The target is a nucleotidyltransferase domain-containing protein from Campylobacter, and the sequence used here may be just one domain of it.

Target sequence: MATKNEILTLLKTIKQDYQNFGLSKIGLIGSYAKGTYKENSDIDIIFDVTDELDELSKSDDKCALAYLDMMCDIKNRVELKFNKSVDVVDTGGLQPLRVRELFVKDAIYA

The site combines a helical face (target residues 54 to 76, with V99 and F103 from another helix), a strand from D87 to D90, and a loop from G93 to Q95. The binder is a 122-residue nanobody, and both chains are numbered sequentially, without an antibody numbering scheme.

Starting nanobody: QVQLQESGGGLVQAGGSLRLSCAASGNIFSIYLAGWYRQAPGKERELVAGISSSDSTGYADSVKGRFTISRDNAKNTVYLQMNSLKPEDTAVYYCAVVMTYYGPPIYHAFYWGQGTQVTVSS

The two are predicted to dock like this:
């Protein structure tokens, strides 16, 4: 059964792999962040990107497709390692900012 | 709660055509980015076609000129037209989408279909 610390260790590797592309933060939210997870709990992953990647993913088509492929890779790697369903959410552009703060309040970042 | 319904797979002879569809339903307002991935037995999953928010498209070299990705945002549906199919195209095909949720908060979330089998007989 996957543990919070095992998941965070993989997320640290993923962060290193994508930091030059613009992945600035990646972490856990939900039951794994709160420590309330069970055998059947989904893994909820959130991430932020740099302002440069955020802008390029909206304006440069090749960058947009690479951004999609990064989200797919995050989901796939975590699902394969832990054999669990994984949700991946980009929280860097959350609006309004006050709601963003509440949404990520309990997040645990790698 | 986004649900992705993939359809259009099946068995086809080499040289034939199939059209895959992926319809997104639920509380999601729009598809931001989409792609089709495939995975053959013993192989890694690969992105074969993608479509950006500006409707620009990209393809793997192995499918260029034969596959066309498109979308209909009014229906929240993504398509893959596969022509001139080869046995090497045999795989499970997965729809992948990034959806924009426009409630408070506004965010992007990634969703992955269950896959549809495409089998190309020689």
């Amino acid at each position: 059964m996957a543990t919070k610390n095992e998941i965070l260790t993989l997320l640290k590797t993923i962060k290193q792999d994508y930091q030059n592309f613009g992945l600035s933060k990646i972490g856990l939210i939900g039951s794994y962040a709160k420590g309330t997870y069970k055998e059947n709990s989904d893994i909820d992953i959130i991430f932020d990107v740099t302002d440069e990647l955020d802008e390029l993913s909206k304006s440069d088509d090749k960058c947009a497709l690479a951004y999609l492929d990064m989200m797919c890779d995050i989901k796939n790697r975590v699902e394969l390692k832990f054999n669990k369903s994984v949700d991946v959410v980009d929280t860097g552009g959350l609006q309004p900012l006050r709601v963003r703060e509440l949404f990520v309040k309990d997040a645990i970042y790698a | 709660q986004v649900q992705l319904q993939e359809s259009g797979g099946g068995l086809v002879q080499a040289g034939g055509s199939l059209r895959l569809s992926c319809a997104a339903s639920g509380n999601i307002f729009s598809i931001y980015l989409a792609g089709w991935y495939r995975q053959a037995p013993g192989k890694e999953r690969e992105l074969v076609a993608g479509i950006s928010s500006s409707d620009s498209t990209g393809y793997a070299d192995s499918v260029k000129g034969r596959f066309t990705i498109s979308r209909d945002n009014a229906k929240n549906t993504v398509y893959l037209q596969m022509n001139s199919l080869k046995p090497e195209d045999t795989a499970v095909y997965y729809c992948a989408v990034v959806m924009t949720y426009y409630g408070p908060p506004i965010y992007h979330a990634f969703y992955w279909g269950q896959g549809t089998q495409v089998t190309v007989s020689s």

All structures and effects described here come from computer prediction, and none has been measured.

At the start, the binder's CDR1 rests L33 against the target's A64 and Y67, while S56 in CDR2 hydrogen bonds to the target's D61. CDR3 runs along the target's strand and loop, making backbone hydrogen bonds through I106, H108 and F110. Framework residues Y37 and W112 flank the target's C72. Each candidate is compared with the working design, meaning the best one so far.

The first candidate, S52R/S53N/P105Q/Y107V, is predicted to weaken binding. In CDR2, R52 gains a salt bridge to the target's D61, while N53 finds no steady partner. In CDR3, Q105 loses proline's contact with the target's F103, and V107 no longer reaches the target's V89. Lost hydrophobic packing may outweigh the new charge pair, though the changes cannot be judged separately.

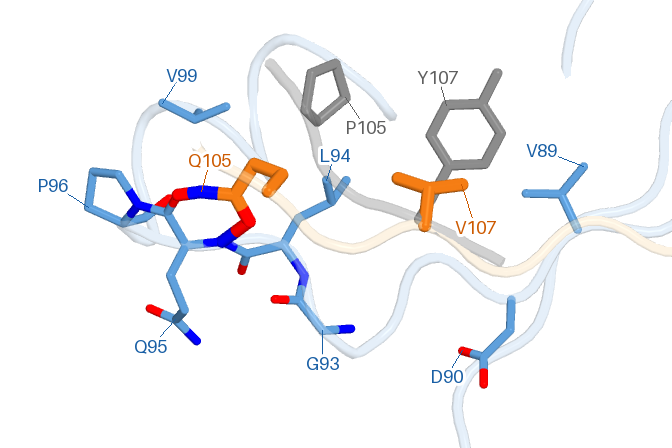
P105Q and Y107V near the target's V89, L94, Q95 and V99, with old side chains in gray, new ones in orange and target residues in blue. In every panel, a dashed line is a polar contact in that particular model; the text follows the consensus of the predictions, so the two can differ.

With G58V in CDR2, predicted binding is essentially unchanged. Valine packs against the target's L65, which glycine only grazes, but the binder's Y107 loses contact with the target's L94. The starting sequence remains the working design.

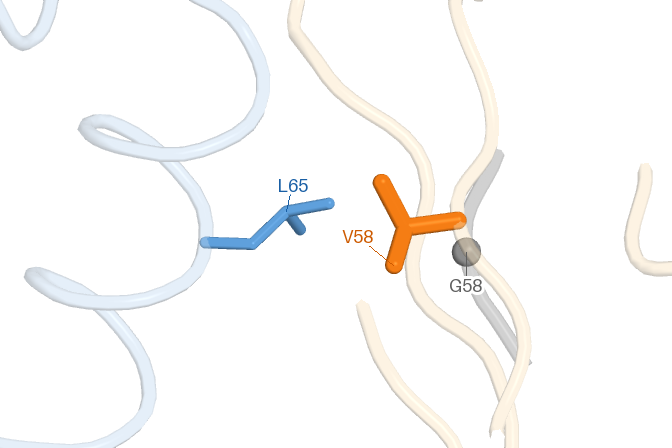
G58V beside the target's L65.

L33F/G35D/G50N/Y107M has a strongly negative predicted effect. No reliable bound arrangement emerges, so there are no new contacts to read. In the working design, binder positions 33, 35 and 50 face the target's A64, Y67, L68 and L65. Larger or polar side chains could crowd that hydrophobic patch, but this is only a guess.

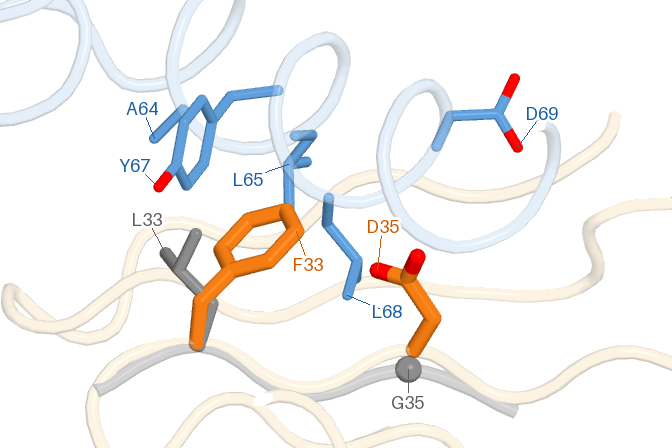
L33F and G35D laid onto the earlier design's pose, near the target's A64, L65, Y67, L68 and D69.

S56G is predicted to strengthen binding. The serine in CDR2 hydrogen bonds to and packs on the target's D61, whereas glycine hardly meets it, so direct contacts do not explain the gain. Perhaps glycine lets the loop settle better around D61, to which the binder's S52 and S54 hydrogen bond in later models. This becomes the working design.

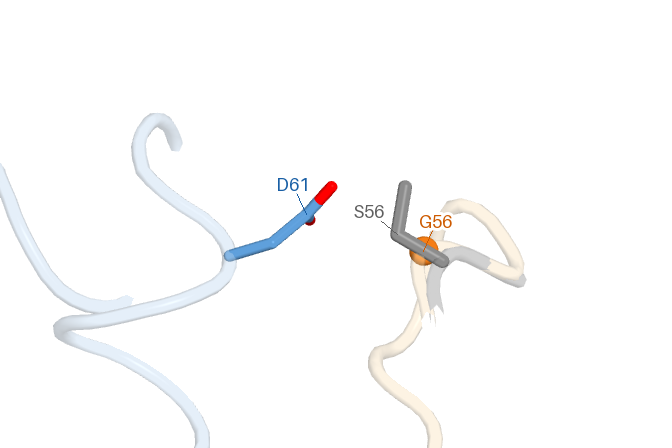
S56G next to the target's D61.

For P105V/H108K, both in CDR3, the predicted effect is positive. V105 keeps hydrophobic contact with the target's V99 and F103, and K108 keeps the backbone hydrogen bond to the target's D90. Contacts with the target's L94 and Q95 actually recede. Lysine may suit the acidic surroundings better than histidine, but neither change is tested alone. Both are carried forward.

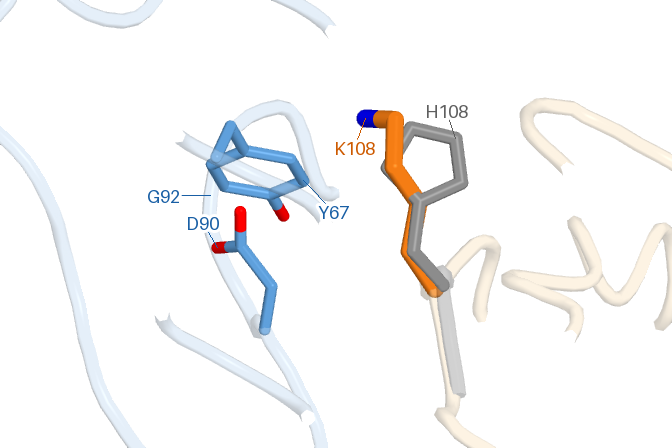
H108K with the target's Y67, D90 and G92.

Next comes G56R, which is predicted to weaken binding. Arginine looks like a natural partner for the target's D61, and it does form a salt bridge there, along with a hydrogen bond to the backbone of the target's S59. However, the binder's S54 loses its bond to D61. A side chain at 56 may disturb the loop's fit more than a charge pair can repay.

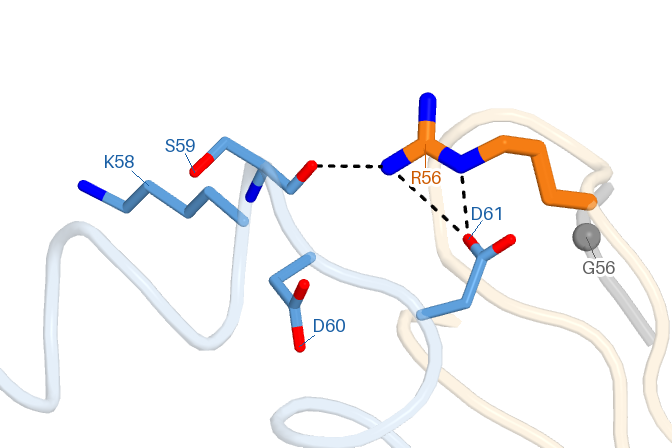
G56R among the target's K58, S59, D60 and D61.

T57W/Y107I also comes out negative in the prediction. The tryptophan in CDR2 only skims the target's D61 and L65, so its large ring finds little to bury itself against. I107 keeps contact with the target's V89 and adds L94. Nothing here clearly accounts for the decline.

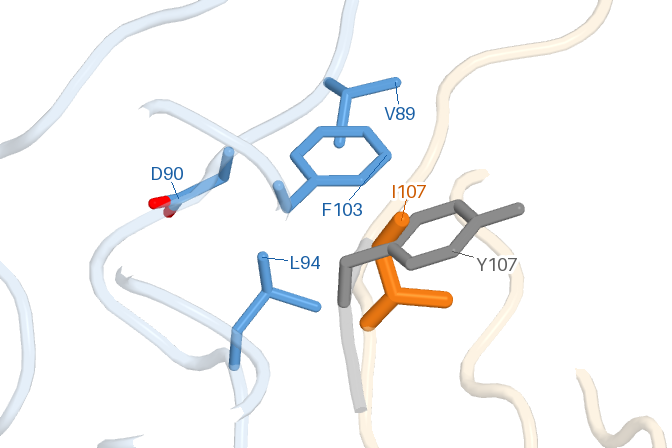
Y107I near the target's V89, D90, L94 and F103.

Changing CDR1 with L33I/G35S weakens predicted binding. Isoleucine meets the same target residues as leucine (A64, Y67 and L68), and S35 adds packing on L68. Farther away, the binder's V105 loses the target's V99 and W112 loses the target's N76. Filling the space beside L68 may shift the whole nanobody a little, at the expense of other contacts.

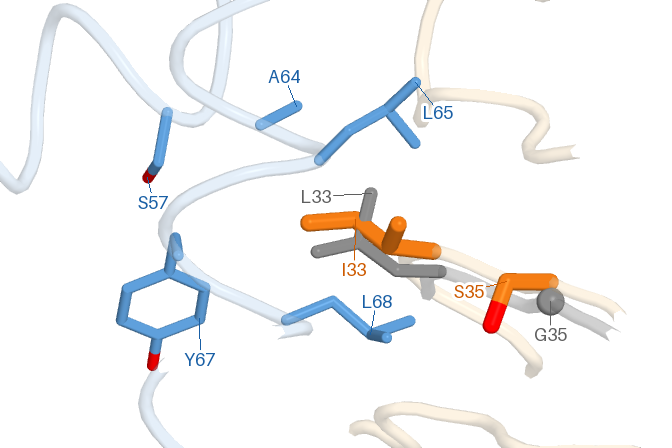
L33I and G35S facing the target's A64, L65, Y67 and L68.

I106V makes no appreciable difference to predicted binding. This CDR3 isoleucine has no lasting contact in the working design, and valine gains a backbone hydrogen bond to the target's Q95. That bond seems to matter little, and the change is not kept.

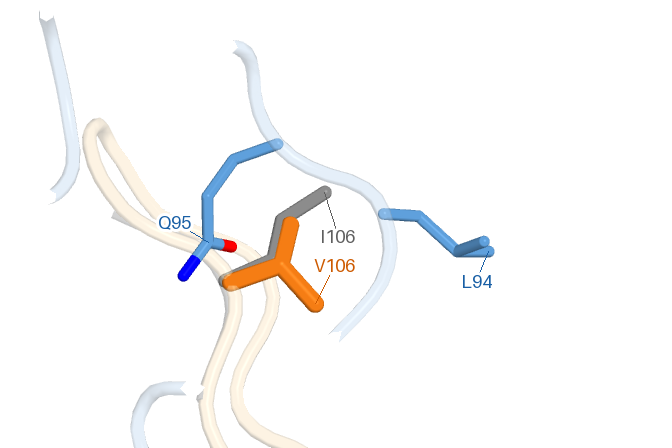
I106V by the target's L94 and Q95.

Y32P/P104R is predicted to weaken binding substantially. The CDR1 tyrosine lies lightly against the target's S57, K58 and Y67, and proline gives up even that. In CDR3, R104 merely brushes the target's Q95 and P96. Since the original contacts are so light, the cost may lie in loop shape: adding one proline and removing another alters the backbone constraints of both loops.

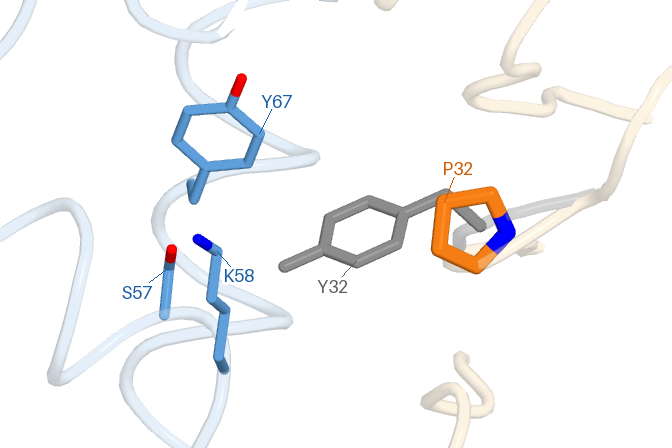
Y32P near the target's S57, K58 and Y67.

The predicted effect of L33R/G56Y is strongly negative. R33 hydrogen bonds to the target's S57 and still touches Y67, but abandons A64 and L68, a nonpolar surface poorly suited to a charged group. Y56 packs on the target's D61, while the binder's S52 and S54 both lose their hydrogen bonds to it. Either disruption could contribute.

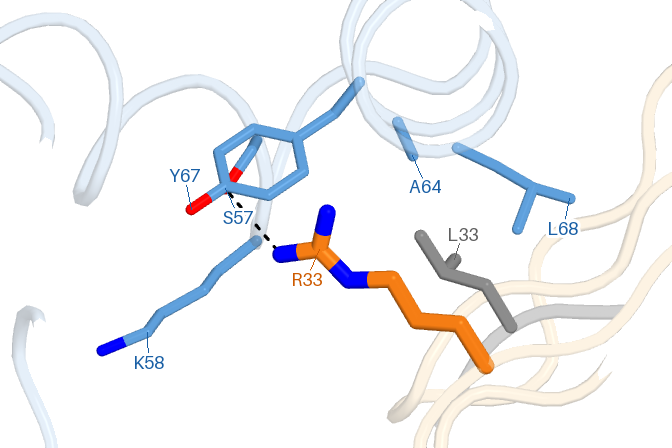
L33R with the target's S57, K58, A64, Y67 and L68.

On its own, G56D is predicted to weaken binding. It sets a carboxylate against the target's D61, and again the bonds from the binder's S52 and S54 disappear. Charge repulsion is plausible, but arginine is unfavorable here too, so the broader inference is that this position does best without a side chain.

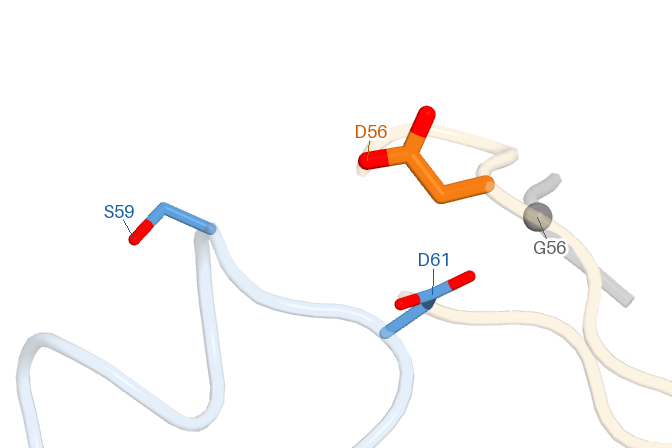
G56D beside the target's S59 and D61.

A34V/G56I/G58N/F110Q brings a large drop in predicted binding. In CDR3, glutamine keeps contact with the target's M71 and C72 but loses L68, K75 and the backbone hydrogen bond to V88. V34 stays marginal, N58 touches the target's L65, and I56 presses on the target's D61 as the binder's S54 lets go. A polar group at 110 and bulk at 56 are both reasonable suspects.

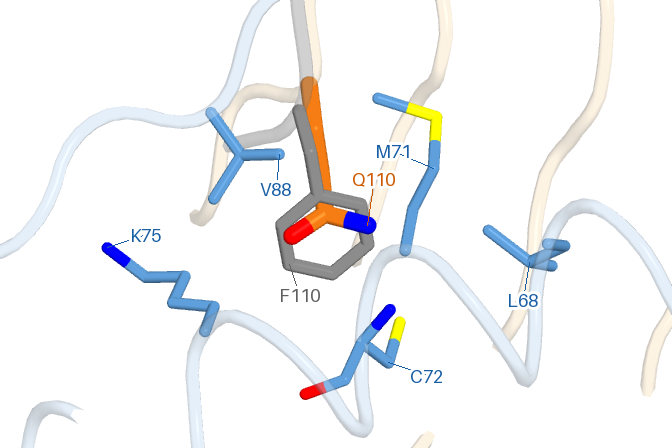
F110Q among the target's L68, M71, C72, K75 and V88.

Y32F/S52T is predicted to strengthen binding. Without its hydroxyl, the ring at 32 goes from grazing the target's S57, K58 and Y67 to packing against them. T52 preserves serine's hydrogen bond to the target's D61 and, with an extra methyl group, also packs on D61, A64 and L65. The binder's S54 loses its bond to D61, so that bond is evidently dispensable. Both changes appear to tighten the fit, and they enter the working design together.

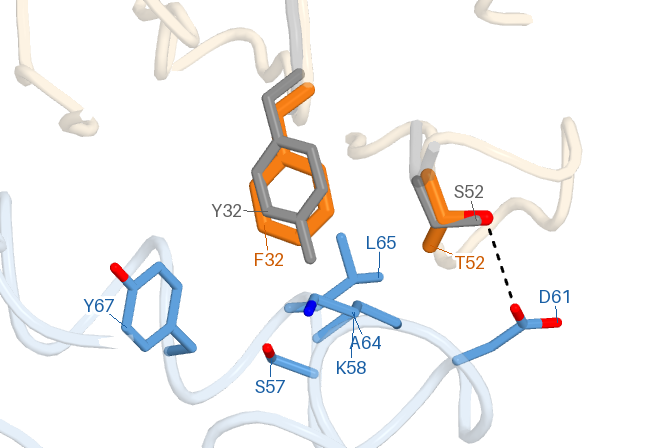
Y32F and T52, from S52T, against the target's S57, K58, D61, A64, L65 and Y67.

With G58K, the predicted effect is negative. The binder's new lysine packs on the target's L65, much as valine does without benefit. Placing a charge beside a leucine may explain why lysine fares worse, although the contacts show no obvious loss.

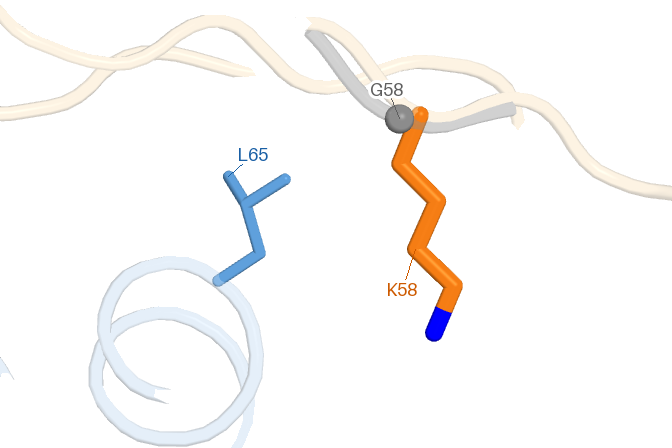
G58K next to the target's L65.

G58K/A109R is likewise predicted to weaken binding. The lysine again lies on the target's L65. In CDR3, where alanine has only glancing contacts, R109 forms a salt bridge with the target's D87 and packs on V89. Because G58K is unfavorable by itself, this result says little against the arginine. Neither change is adopted here.

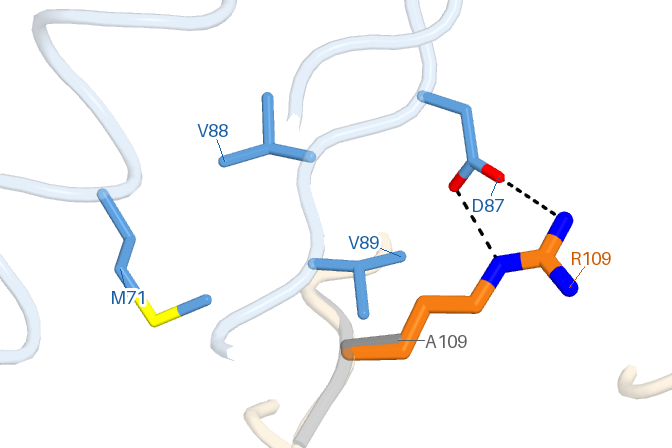
A109R with the target's M71, D87, V88 and V89.

Predicted binding weakens sharply with I51V/K108I. Position 51 in CDR2 stays at the fringe of the target's L65. I108 keeps the backbone hydrogen bond to the target's D90 but cannot make the salt bridge that lysine has with the target's D54 in the working design. The binder's F32 and V105 also lose some packing. Replacing a positive charge with a hydrocarbon among aspartates is the likelier cause, though it is not isolated.

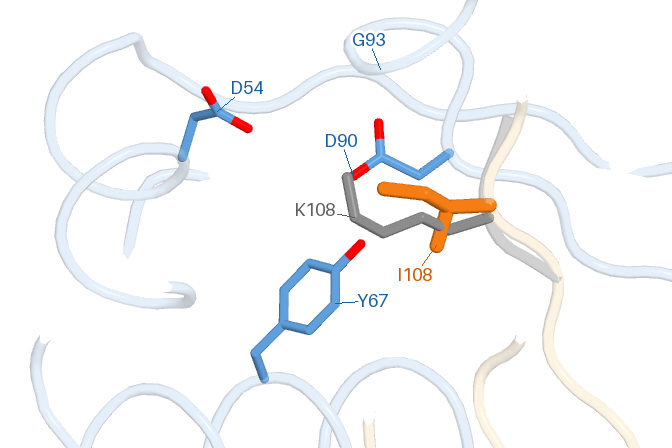
K108I near the target's D54, Y67, D90 and G93.

L33V/M99I/A109R/F110L is predicted to strengthen binding. V33 holds the target's A64 and L68 while releasing Y67, and I99 in CDR3, like methionine, has no consistent target contact. R109 again pairs with the target's D87 and packs on V89. L110 gives up the target's L68 but retains M71, C72, K75 and the backbone bond to V88. The salt bridge, combined with smaller side chains that stay hydrophobic, may explain the gain, but the credit belongs to the set. All four changes are kept.

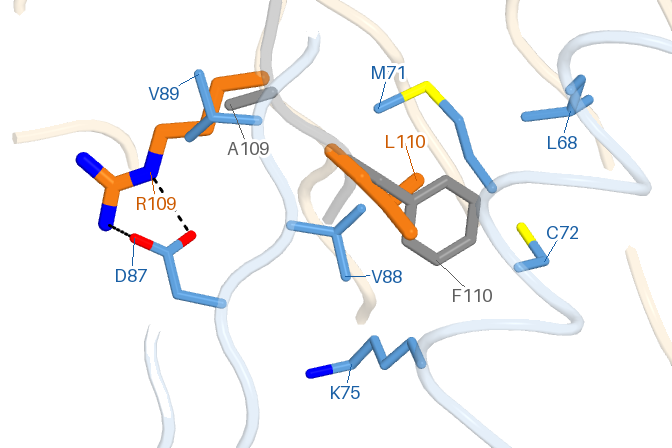
F110L and A109R with the target's L68, M71, C72, K75, D87, V88 and V89.

That candidate is the best overall, carrying Y32F/L33V/S52T/S56G/M99I/P105V/H108K/A109R/F110L. Its interface is modelled with confidence, and its predicted binding is far stronger than that of the starting nanobody.

Final sequence: QVQLQESGGGLVQAGGSLRLSCAASGNIFSIFVAGWYRQAPGKERELVAGITSSDGTGYADSVKGRFTISRDNAKNTVYLQMNSLKPEDTAVYYCAVVITYYGPVIYKRLYWGQGTQVTVSS

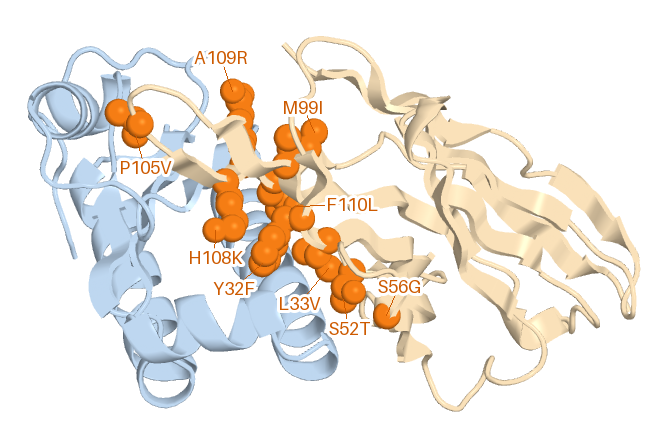
The whole final complex, with the target in pale blue, the binder in pale orange and side chains that differ from the start as orange spheres.

Against the target's helical face, the predictions favor compact hydrophobic packing: phenylalanine at binder position 32, valine at 33 over A64 and L68, and leucine at 110 over M71, C72 and K75. Around the target's D61, they favor a small hydrogen bond donor such as threonine at 52, with glycine at 56. The binder's Y37, R45, V98 and W112 complete this face without having been varied.

Along the target's strand, the favored CDR3 keeps backbone hydrogen bonds to V88 and D90 and offers positive side chains at 108 and 109, near the target's D54, D90 and D87. It also places valine at 105 against the target's L94, V99 and F103, and retains Y107 on V89. Most of these preferences come from combined changes, so they are best taken as sets.

The clearest things to avoid, by these predictions, are a side chain at binder position 56 and lysine at 58. More tentatively, avoid proline at 32, bulk or charge at 33, anything larger than glycine at 35, a polar residue at 110 and loss of the charge at 108.